The starting design is a 94-residue minibinder that lays its first strand against an AAC(3)-I family aminoglycoside 3-N-acetyltransferase from Capnocytophaga stomatis.

Target sequence: MKLTIKIAKNTAEFKGLLWAYEDAFEWENFQIPKEDYLEKIIRDECCILLIAKQNNEVIGGLTAYLLHNYQIAKSMIYIYDFGIKKAFQNQGIGIQIIDFLKQYALENDIEEIFVSTEQNDNAQALAFYRKSGISEEFNTVNFNYFIA

Starting binder: MSDDYDEIMIMHGKGMRVSLELDDDVLKLEIEVKDGDNTYTASAEVEVDDSLEEALEEVAEIVLDRLEEEIGDSVFSFQVEADDDVLVLYIRRR

This is the structural model for those sequences.
């Protein structure tokens, strides 16, 4: 069956992506947000929702954000979430999604796509990115402030 | 064909493979479910008369009822929902 990779155009496709994330990330007790919250995200020009569709089904995709870099007056793409349903993993679909995003970046005068992922207990994701044509890899420290 | 939907989408849980076809007002649904080491498959066809939404509900109920008979347990729920120009079939396994 033919795989189609595209930007999500409506809340039905976004919900499909969220169901794929629930599968891939094993989210517990996840509930789909209300329609107006989903519509807010879809209308956000700085939010890129890519989906992979096969047989009337969203099987995976990614969520990315445009970050405006005022140091060089060009936007960057940050990959926030990237998931494929477990039954569809290891079939080259992830590479096709990344290639679509690279082409999107070229067409929009974007020179950098970056992603951060866990270093420990994360061998599958690390192996994927290392084989996906990255330009560099380096360690960072993540700090969180939780606000009550 | 009857309704003004651009597309039918299917959303389902793990361990399922779902295939939907619409040809000449005949809606065919096939579902394969993995349950442990066993695989169960059921399919059905319905004609689309006045409402694609009703036909999708009907064919989903038939197929899922057959799967539940084979499995021997009531384990599925489904919902058909119109989301603008998209008709969505949701299938969950309890």
């Amino acid at each position: 069956m033919k795989l189609t990779i595209k930007i999500a155009k409506n809340t039905a496709e976004f919900k499909g992506l969220l169901w794929a994330y629930e599968d891939a990330f094993e989210w517990e007790n996840f509930q789909i947000p209300k329609e107006d919250y989903l519509e807010k995200i879809i209308r956000d020009e700085c939010c890129i929702l890519l989906i992979a569709k096969q047989n009337n089904e969203v099987i995976g995709g990614l969520t990315a954000y445009l970050l405006h870099n005022y140091q060089i007056a060009k936007s960057m793409i940050y990959i926030y979430d990237f998931g494929i349903k477990k039954a569809f993993q290891n079939q080259g679909i992830g590479i096709q999604i990344i290639d679509f995003l690279k082409q999107y970046a070229l067409e929009n005068d974007i020179e950098e796509i970056f992603v951060s992922t866990e270093q420990n207990d994360n061998a599958q994701a690390l192996a994927f990115y290392r084989k996906s044509g990255i330009s560099e890899e380096f360690n960072t420290v993540n700090f969180n402030y939780f606000i009550a | 064909m009857s309704d003004d939907y651009d597309e039918i989408m299917i959303m389902h849980g793990k361990g399922m493979r779902v295939s939907l076809e619409l040809d000449d007002d005949v809606l065919k649904l096939e579902i394969e479910v993995k349950d442990g080491d066993n695989t169960y498959t059921a399919s059905a066809e319905v004609e689309v008369d006045d409402s694609l939404e009703e036909a999708l509900e009907e064919v989903a109920e038939i197929v899922l009822d057959r799967l539940e008979e084979e499995i021997g347990d009531s384990v599925f729920s489904f919902q058909v929902e119109a989301d603008d120009d998209v008709l969505v079939l949701y299938i969950r396994r309890r």

The binder's I8 and I10 form backbone hydrogen bonds with target N56, and its H12 bonds to target E57. Binder M9 and M11 lie against the target helix spanning A12 to W19, which the binder's fifth and sixth strands also reach. All structures and outcomes here come from computer prediction, not measurement, and real binding may differ.

Each candidate carries one or two swaps and is compared with the parent, the best design so far.

## Candidate 1

Binder D83 bonds to target T11 and forms a salt bridge with K15, while binder R92 rests on target W19. What do D83N and R92E do together?

They are predicted to destabilize the complex, and no reliable pose emerges. Losing the salt bridge or placing an acid near target E22 could be responsible. The parent stays.

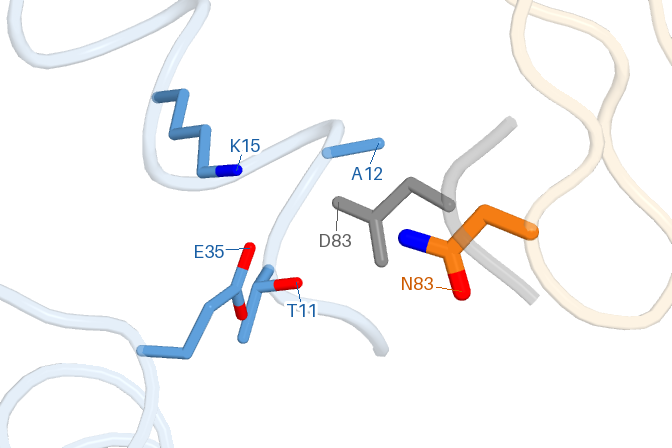
D83N is shown near target T11, A12, K15 and E35, with the old side chain gray, the new one orange and target residues blue. In every panel, a dashed line is a polar contact in that particular model; the text counts only contacts that most of the models share.

## Candidate 2

Binder H12 hydrogen-bonds to target E57, and binder R17 has no lasting contact. How do H12S and R17K fare?

Predicted affinity is higher. S12 keeps the bond to target E57 and adds bonds to K85, while K17 lies against target A87 and F88. The small hydroxyl probably suits this polar spot, though either swap could supply the gain. Both carry forward.

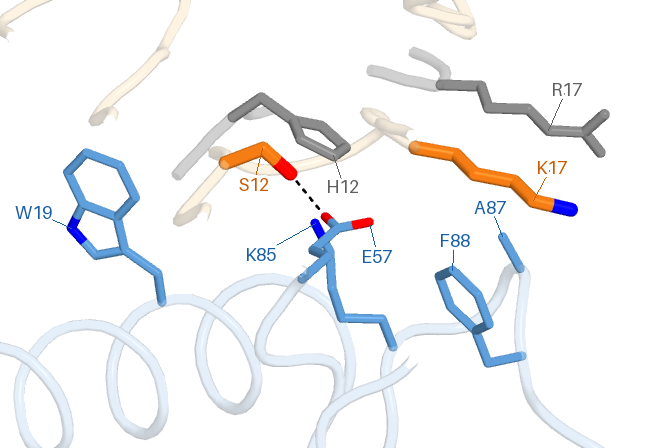
H12S and R17K are shown with target W19, E57, K85, A87 and F88.

## Candidate 3

The backbone of binder V18, in the second strand, bonds to target E57. What follows from V18R?

The swap is predicted to diminish binding sharply, leaving the binder's placement uncertain. Although arginine could pair with glutamate, a long, charged side chain may disturb the strand that presents this backbone bond.

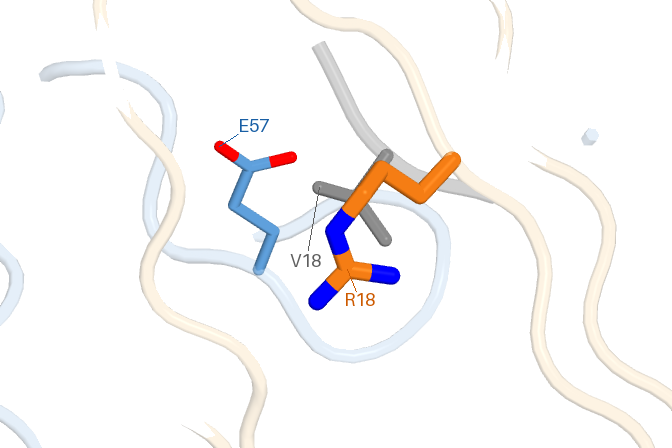
V18R is shown beside target E57.

## Candidate 4

Binder I10 pairs its backbone with target N56 and V58, and the backbone of binder G13 bonds to target K85. What happens with I10Y and G13I?

Predicted affinity is far lower, with no dependable pose. Tyrosine may crowd the paired strands, or isoleucine may resist a loop shape that glycine adopts easily.

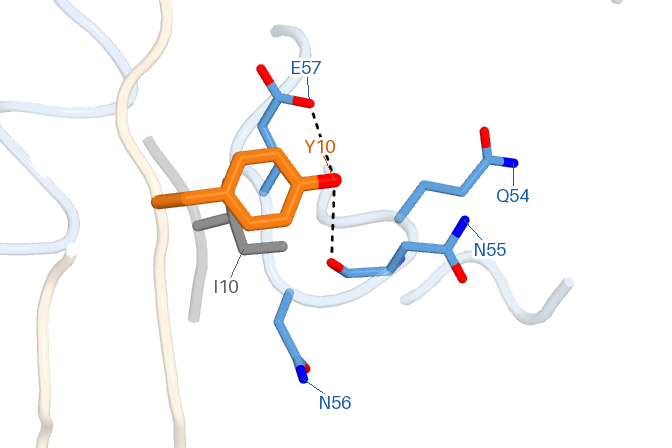
I10Y is shown with target Q54, N55, N56 and E57.

## Candidate 5

In the current parent, binder D83 only grazes target N10 and A12. Does D83E change anything?

Predicted affinity is essentially unchanged. E83 just brushes target A12, suggesting that the length of this peripheral acid matters little. The parent keeps D83.

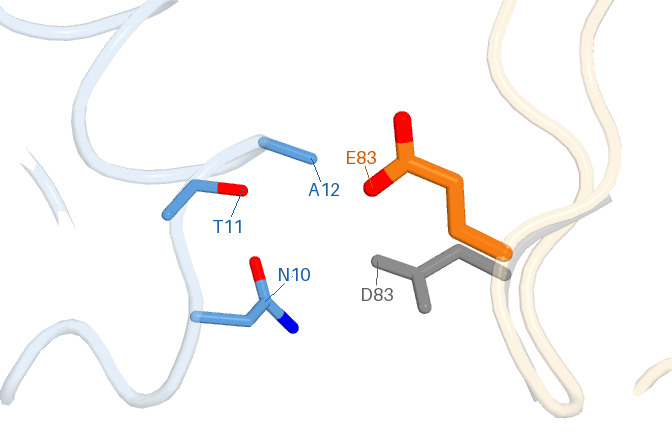
D83E is shown near target N10, T11 and A12.

## Candidate 6

Binder E7 forms a salt bridge with target K53, and binder S12 bonds to target E57 and K85. What is the effect of E7Q with S12D?

The pair is predicted to destabilize the complex greatly, and no clear arrangement is found. Glutamine gives up the charge pairing, while aspartate puts a negative charge beside target E57. Either could explain the loss.

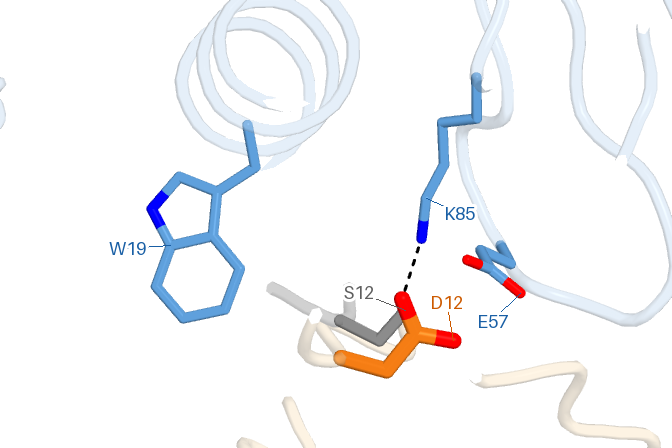
S12D is shown with target W19, E57 and K85.

## Candidate 7

Binder K14, in the loop after the first strand, touches target E22 and D23 and bonds to the backbone of W27. How does K14P compare?

Proline is predicted to boost binding. It gives up the bond to target W27 but still meets E22 and D23, while binder M9 and M11 gain contact with target A12 and K15, respectively. Its ring probably holds the loop in a useful shape. P14 joins the parent.

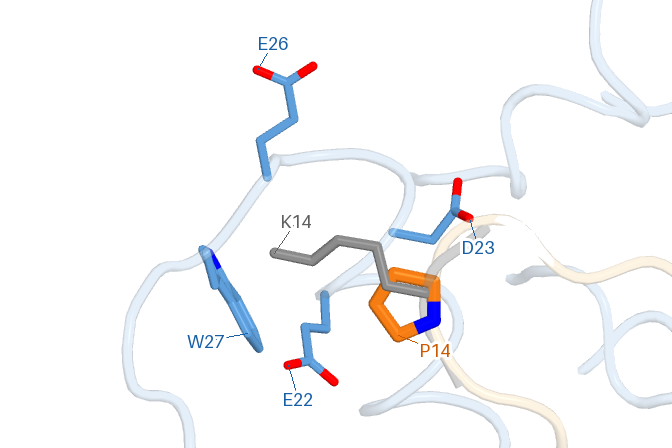
K14P is shown with target E22, D23, E26 and W27.

## Candidate 8

The backbone of binder M16 bonds to target K85, and binder V88 skims target A12. What comes of M16I and V88I?

Predicted affinity is lower. I16 makes no persistent target contact, I88 remains marginal, and binder V18 loses its packing against target E57. Branching near the backbone at position 16 may shift the second strand, though that swap is not tested alone.

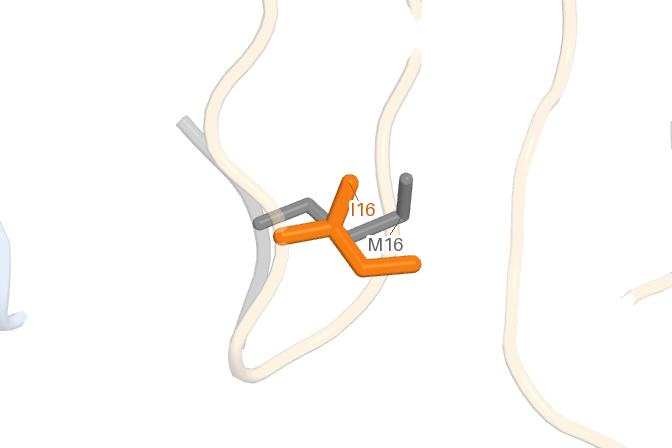
M16I is shown, with no target residue close enough to draw.

## Candidate 9

Binder V18 lies against target E57 and bonds to it through the backbone, while binder S19 lightly touches target N55. What do V18D and S19Y bring?

They are predicted to diminish binding greatly. Y19 gains contact with target N55 and D18 keeps the backbone bond, but its charge now sits near that of target E57. Repulsion may contribute, although the arginine result suggests that position 18 prefers an uncharged side chain altogether.

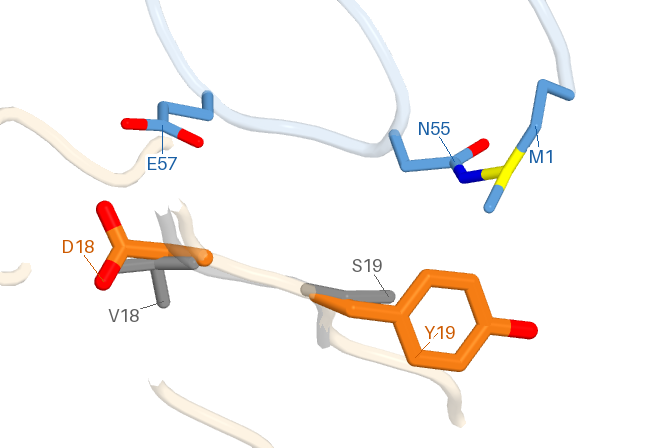
V18D and S19Y are shown with target M1, N55 and E57.

## Candidate 10

Binder I10 pairs with the backbone of target N56 and V58, and binder R92 meets target W19 and forms a salt bridge with E22. How does the complex respond to I10F and R92K?

Predicted affinity is much lower. F10 reaches target N55 but loses the backbone bond to V58, and K92 keeps target W19 but loses the salt bridge. An aromatic ring may pry the strands apart, though the shorter lysine could share the blame.

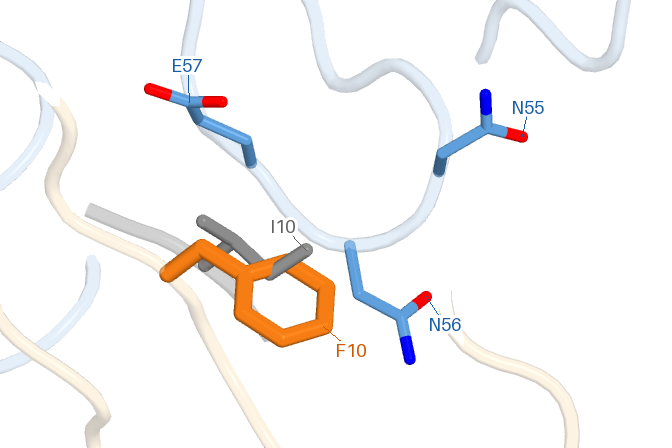
I10F is shown with target N55, N56 and E57.

## Candidate 11

Binder Y5 makes no regular target contact, while binder P14 sits against target E22 and D23. What results from Y5F and P14A?

The pair is predicted to destabilize the complex. F5 stays clear of the target, A14 only grazes target D23, and binder I10 loses its backbone bond to target V58. A looser loop may let the first strand slip.

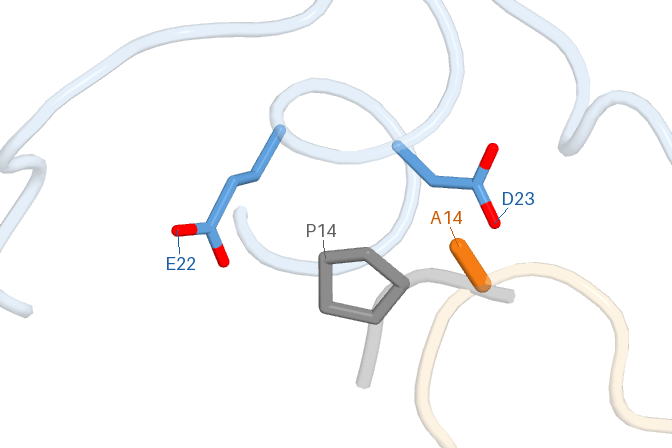
P14A is shown beside target E22 and D23.

## Candidate 12

Binder S12 bonds to target E57 and K85, and the backbone of binder L20 bonds to target N56. Where do S12P and L20E lead?

Predicted affinity is far lower, and the binder finds no convincing position. Proline lacks both serine's hydroxyl and its backbone NH, while glutamate replaces a hydrophobic side chain that may support the fold. Their effects cannot be separated.

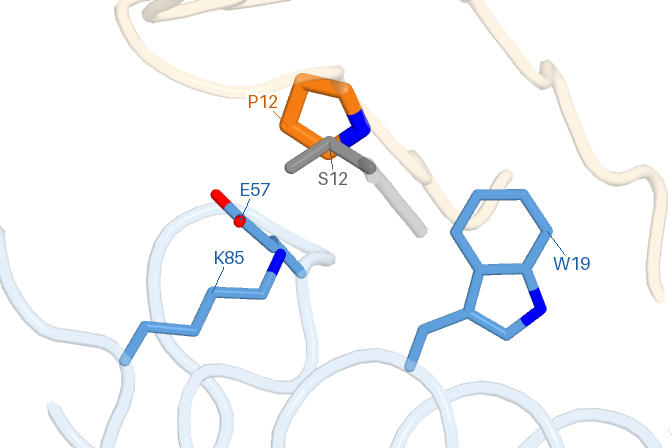
S12P is shown with target W19, E57 and K85.

## Candidate 13

Binder P14 rests against target E22 and D23. What does P14N do on its own?

It is predicted to diminish binding severely. N14 keeps only faint contact with target D23, binder M9 leaves target K53 and V58, and binder I10 loses its bond to target V58. This single swap supports the inference that proline helps position the neighboring strand.

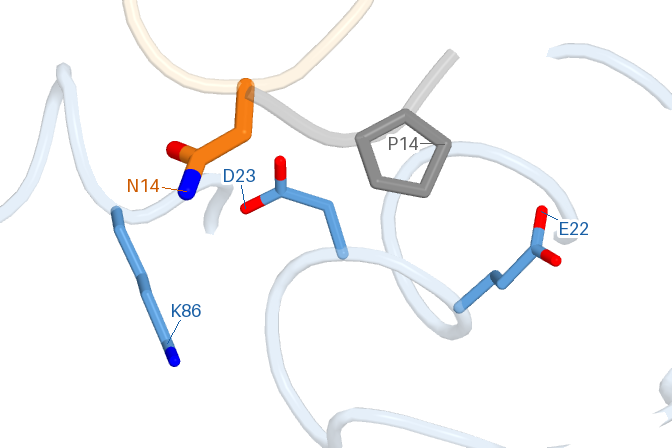
P14N is shown with target E22, D23 and K86.

## Candidate 14

Binder P14 contacts target E22 and D23, and the backbone of binder M16 bonds to target K85. How do P14V and M16Q perform?

Predicted affinity is much lower. V14 scarcely reaches target D23, Q16 loses the bond to target K85, and binder V18 no longer nestles against target E57. Valine resembles proline in size but lacks its ring, so the loop may loosen, and glutamine may add to the disturbance.

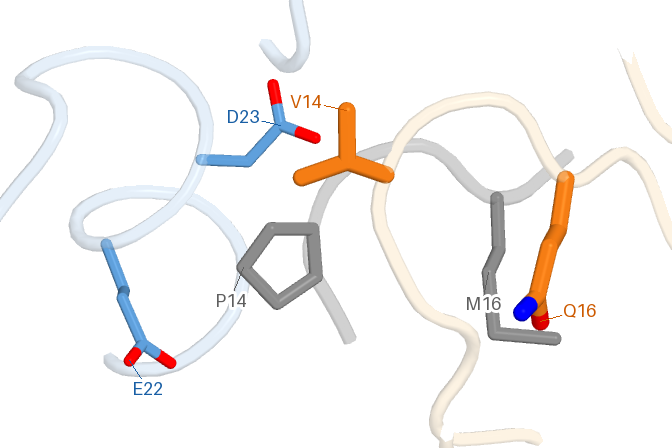
P14V and M16Q are shown with target E22 and D23.

## Candidate 15

Binder P14 touches target E22 and D23, and binder K17 lies against target A87 and F88. What is expected of P14K with K17M?

This combination is predicted to destabilize the complex strongly. K14 recovers its bond to the backbone of target W27, while M17 keeps target F88 but loses A87. The drop seems larger than simply undoing K14P would give, suggesting that methionine also costs something.

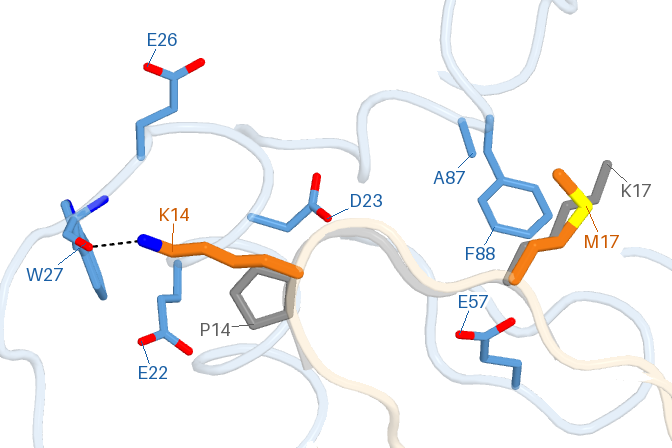
P14K and K17M are shown with target E22, D23, E26, W27, E57, A87 and F88.

## Candidate 16

Binder I10 pairs with target N56 and V58, and binder M11 lies across target A12, K15, G16 and W19. What happens with I10V and M11N?

Together they are predicted to boost binding greatly. V10 preserves the backbone pairing, and N11 hydrogen-bonds to the backbone of target A12 while still touching G16 and W19. Binder S19 and L20 gain contacts with target N55, and binder Y90 with target K15. The smaller side chains may let the binder settle closer, though neither can be credited alone. Both enter the parent.

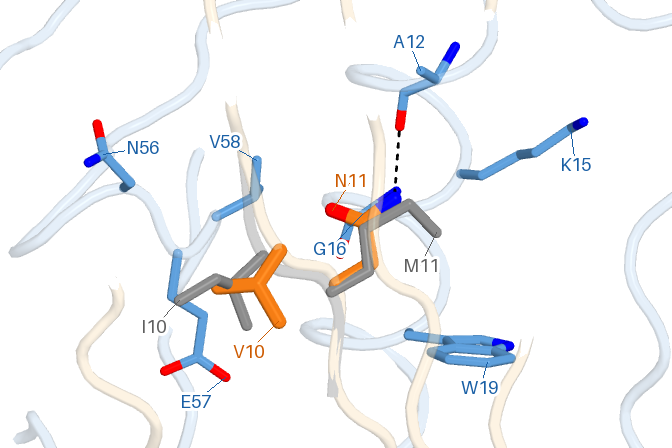
M11N and I10V are shown with target A12, K15, G16, W19, N56, E57 and V58.

## Candidate 17

Binder S12 still bonds to target E57 and K85. What does S12F do?

Predicted affinity is far lower. F12 leans on target E57 without serine's hydrogen bonds, and binder V10 loses its backbone bond to target V58. A large nonpolar ring appears to displace the strand while leaving polar partners unsatisfied.

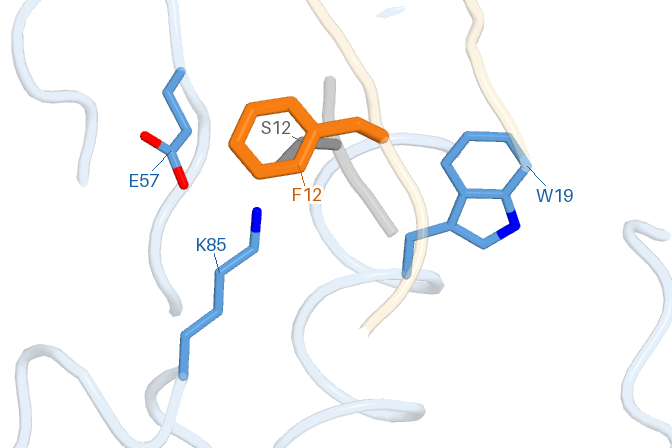
S12F is shown with target W19, E57 and K85.

## Candidate 18

Binder I8 just brushes target N56, and binder P14 meets target E22 and D23. How do I8M and P14I turn out?

They are predicted to diminish binding. M8 remains marginal, and I14 keeps target E22 but loses D23. Losing proline is the likelier cause, given the other swaps at this position. The parent stays.

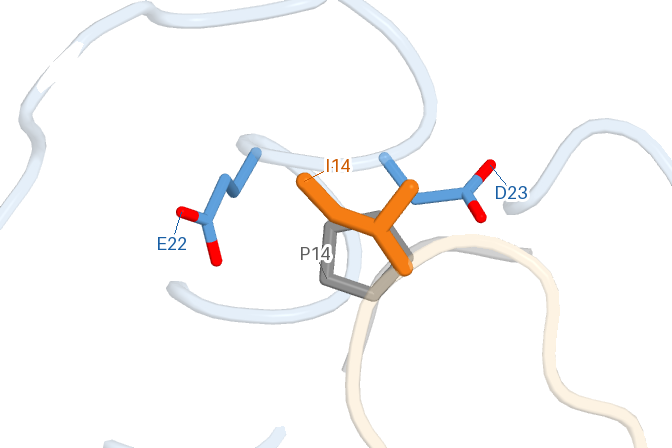
P14I is shown beside target E22 and D23.

## What the target wants

The best design overall is candidate 16, which carries I10V, M11N, H12S, K14P and R17K. Its predicted affinity is far higher than that of the starting design, and its interface is modelled with confidence.

Final binder: MSDDYDEIMVNSGPGMKVSLELDDDVLKLEIEVKDGDNTYTASAEVEVDDSLEEALEEVAEIVLDRLEEEIGDSVFSFQVEADDDVLVLYIRRR

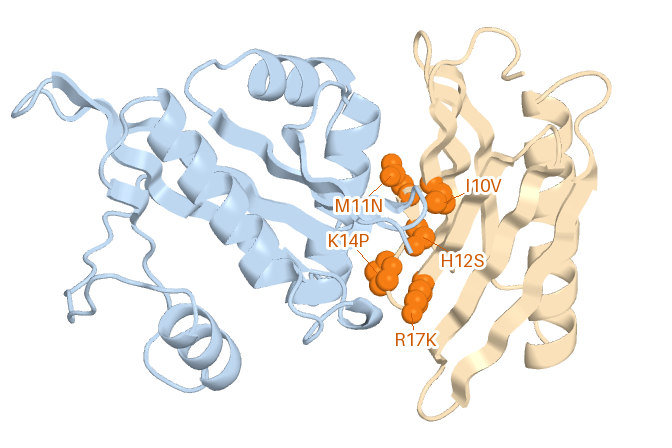
The final complex is shown with the target pale blue, the binder pale orange and the side chains that differ from the start as orange spheres.

The predictions favor an interface carried by the binder's first two strands and their connecting loop, with backbone bonds to target N55 through V58 and to K85. They prefer compact side chains in the first strand: valine at 10 with asparagine at 11, which bonds to the target helix, and serine at 12 between target E57 and K85. Proline suits position 14 against target E22 and D23, and lysine suits 17 against target A87 and F88.

The favored design also retains binder G13, M16, V18 and L20, along with salt bridges from binder E7 to target K53 and from binder R92 to target E22. Position 83 accepts either acid.

The predictions argue against a bulky ring at binder position 12, a charge at 18 and any tested replacement for P14. Aromatics at 10 and an acid or proline at 12 also look unfavorable, though these appear only alongside other swaps.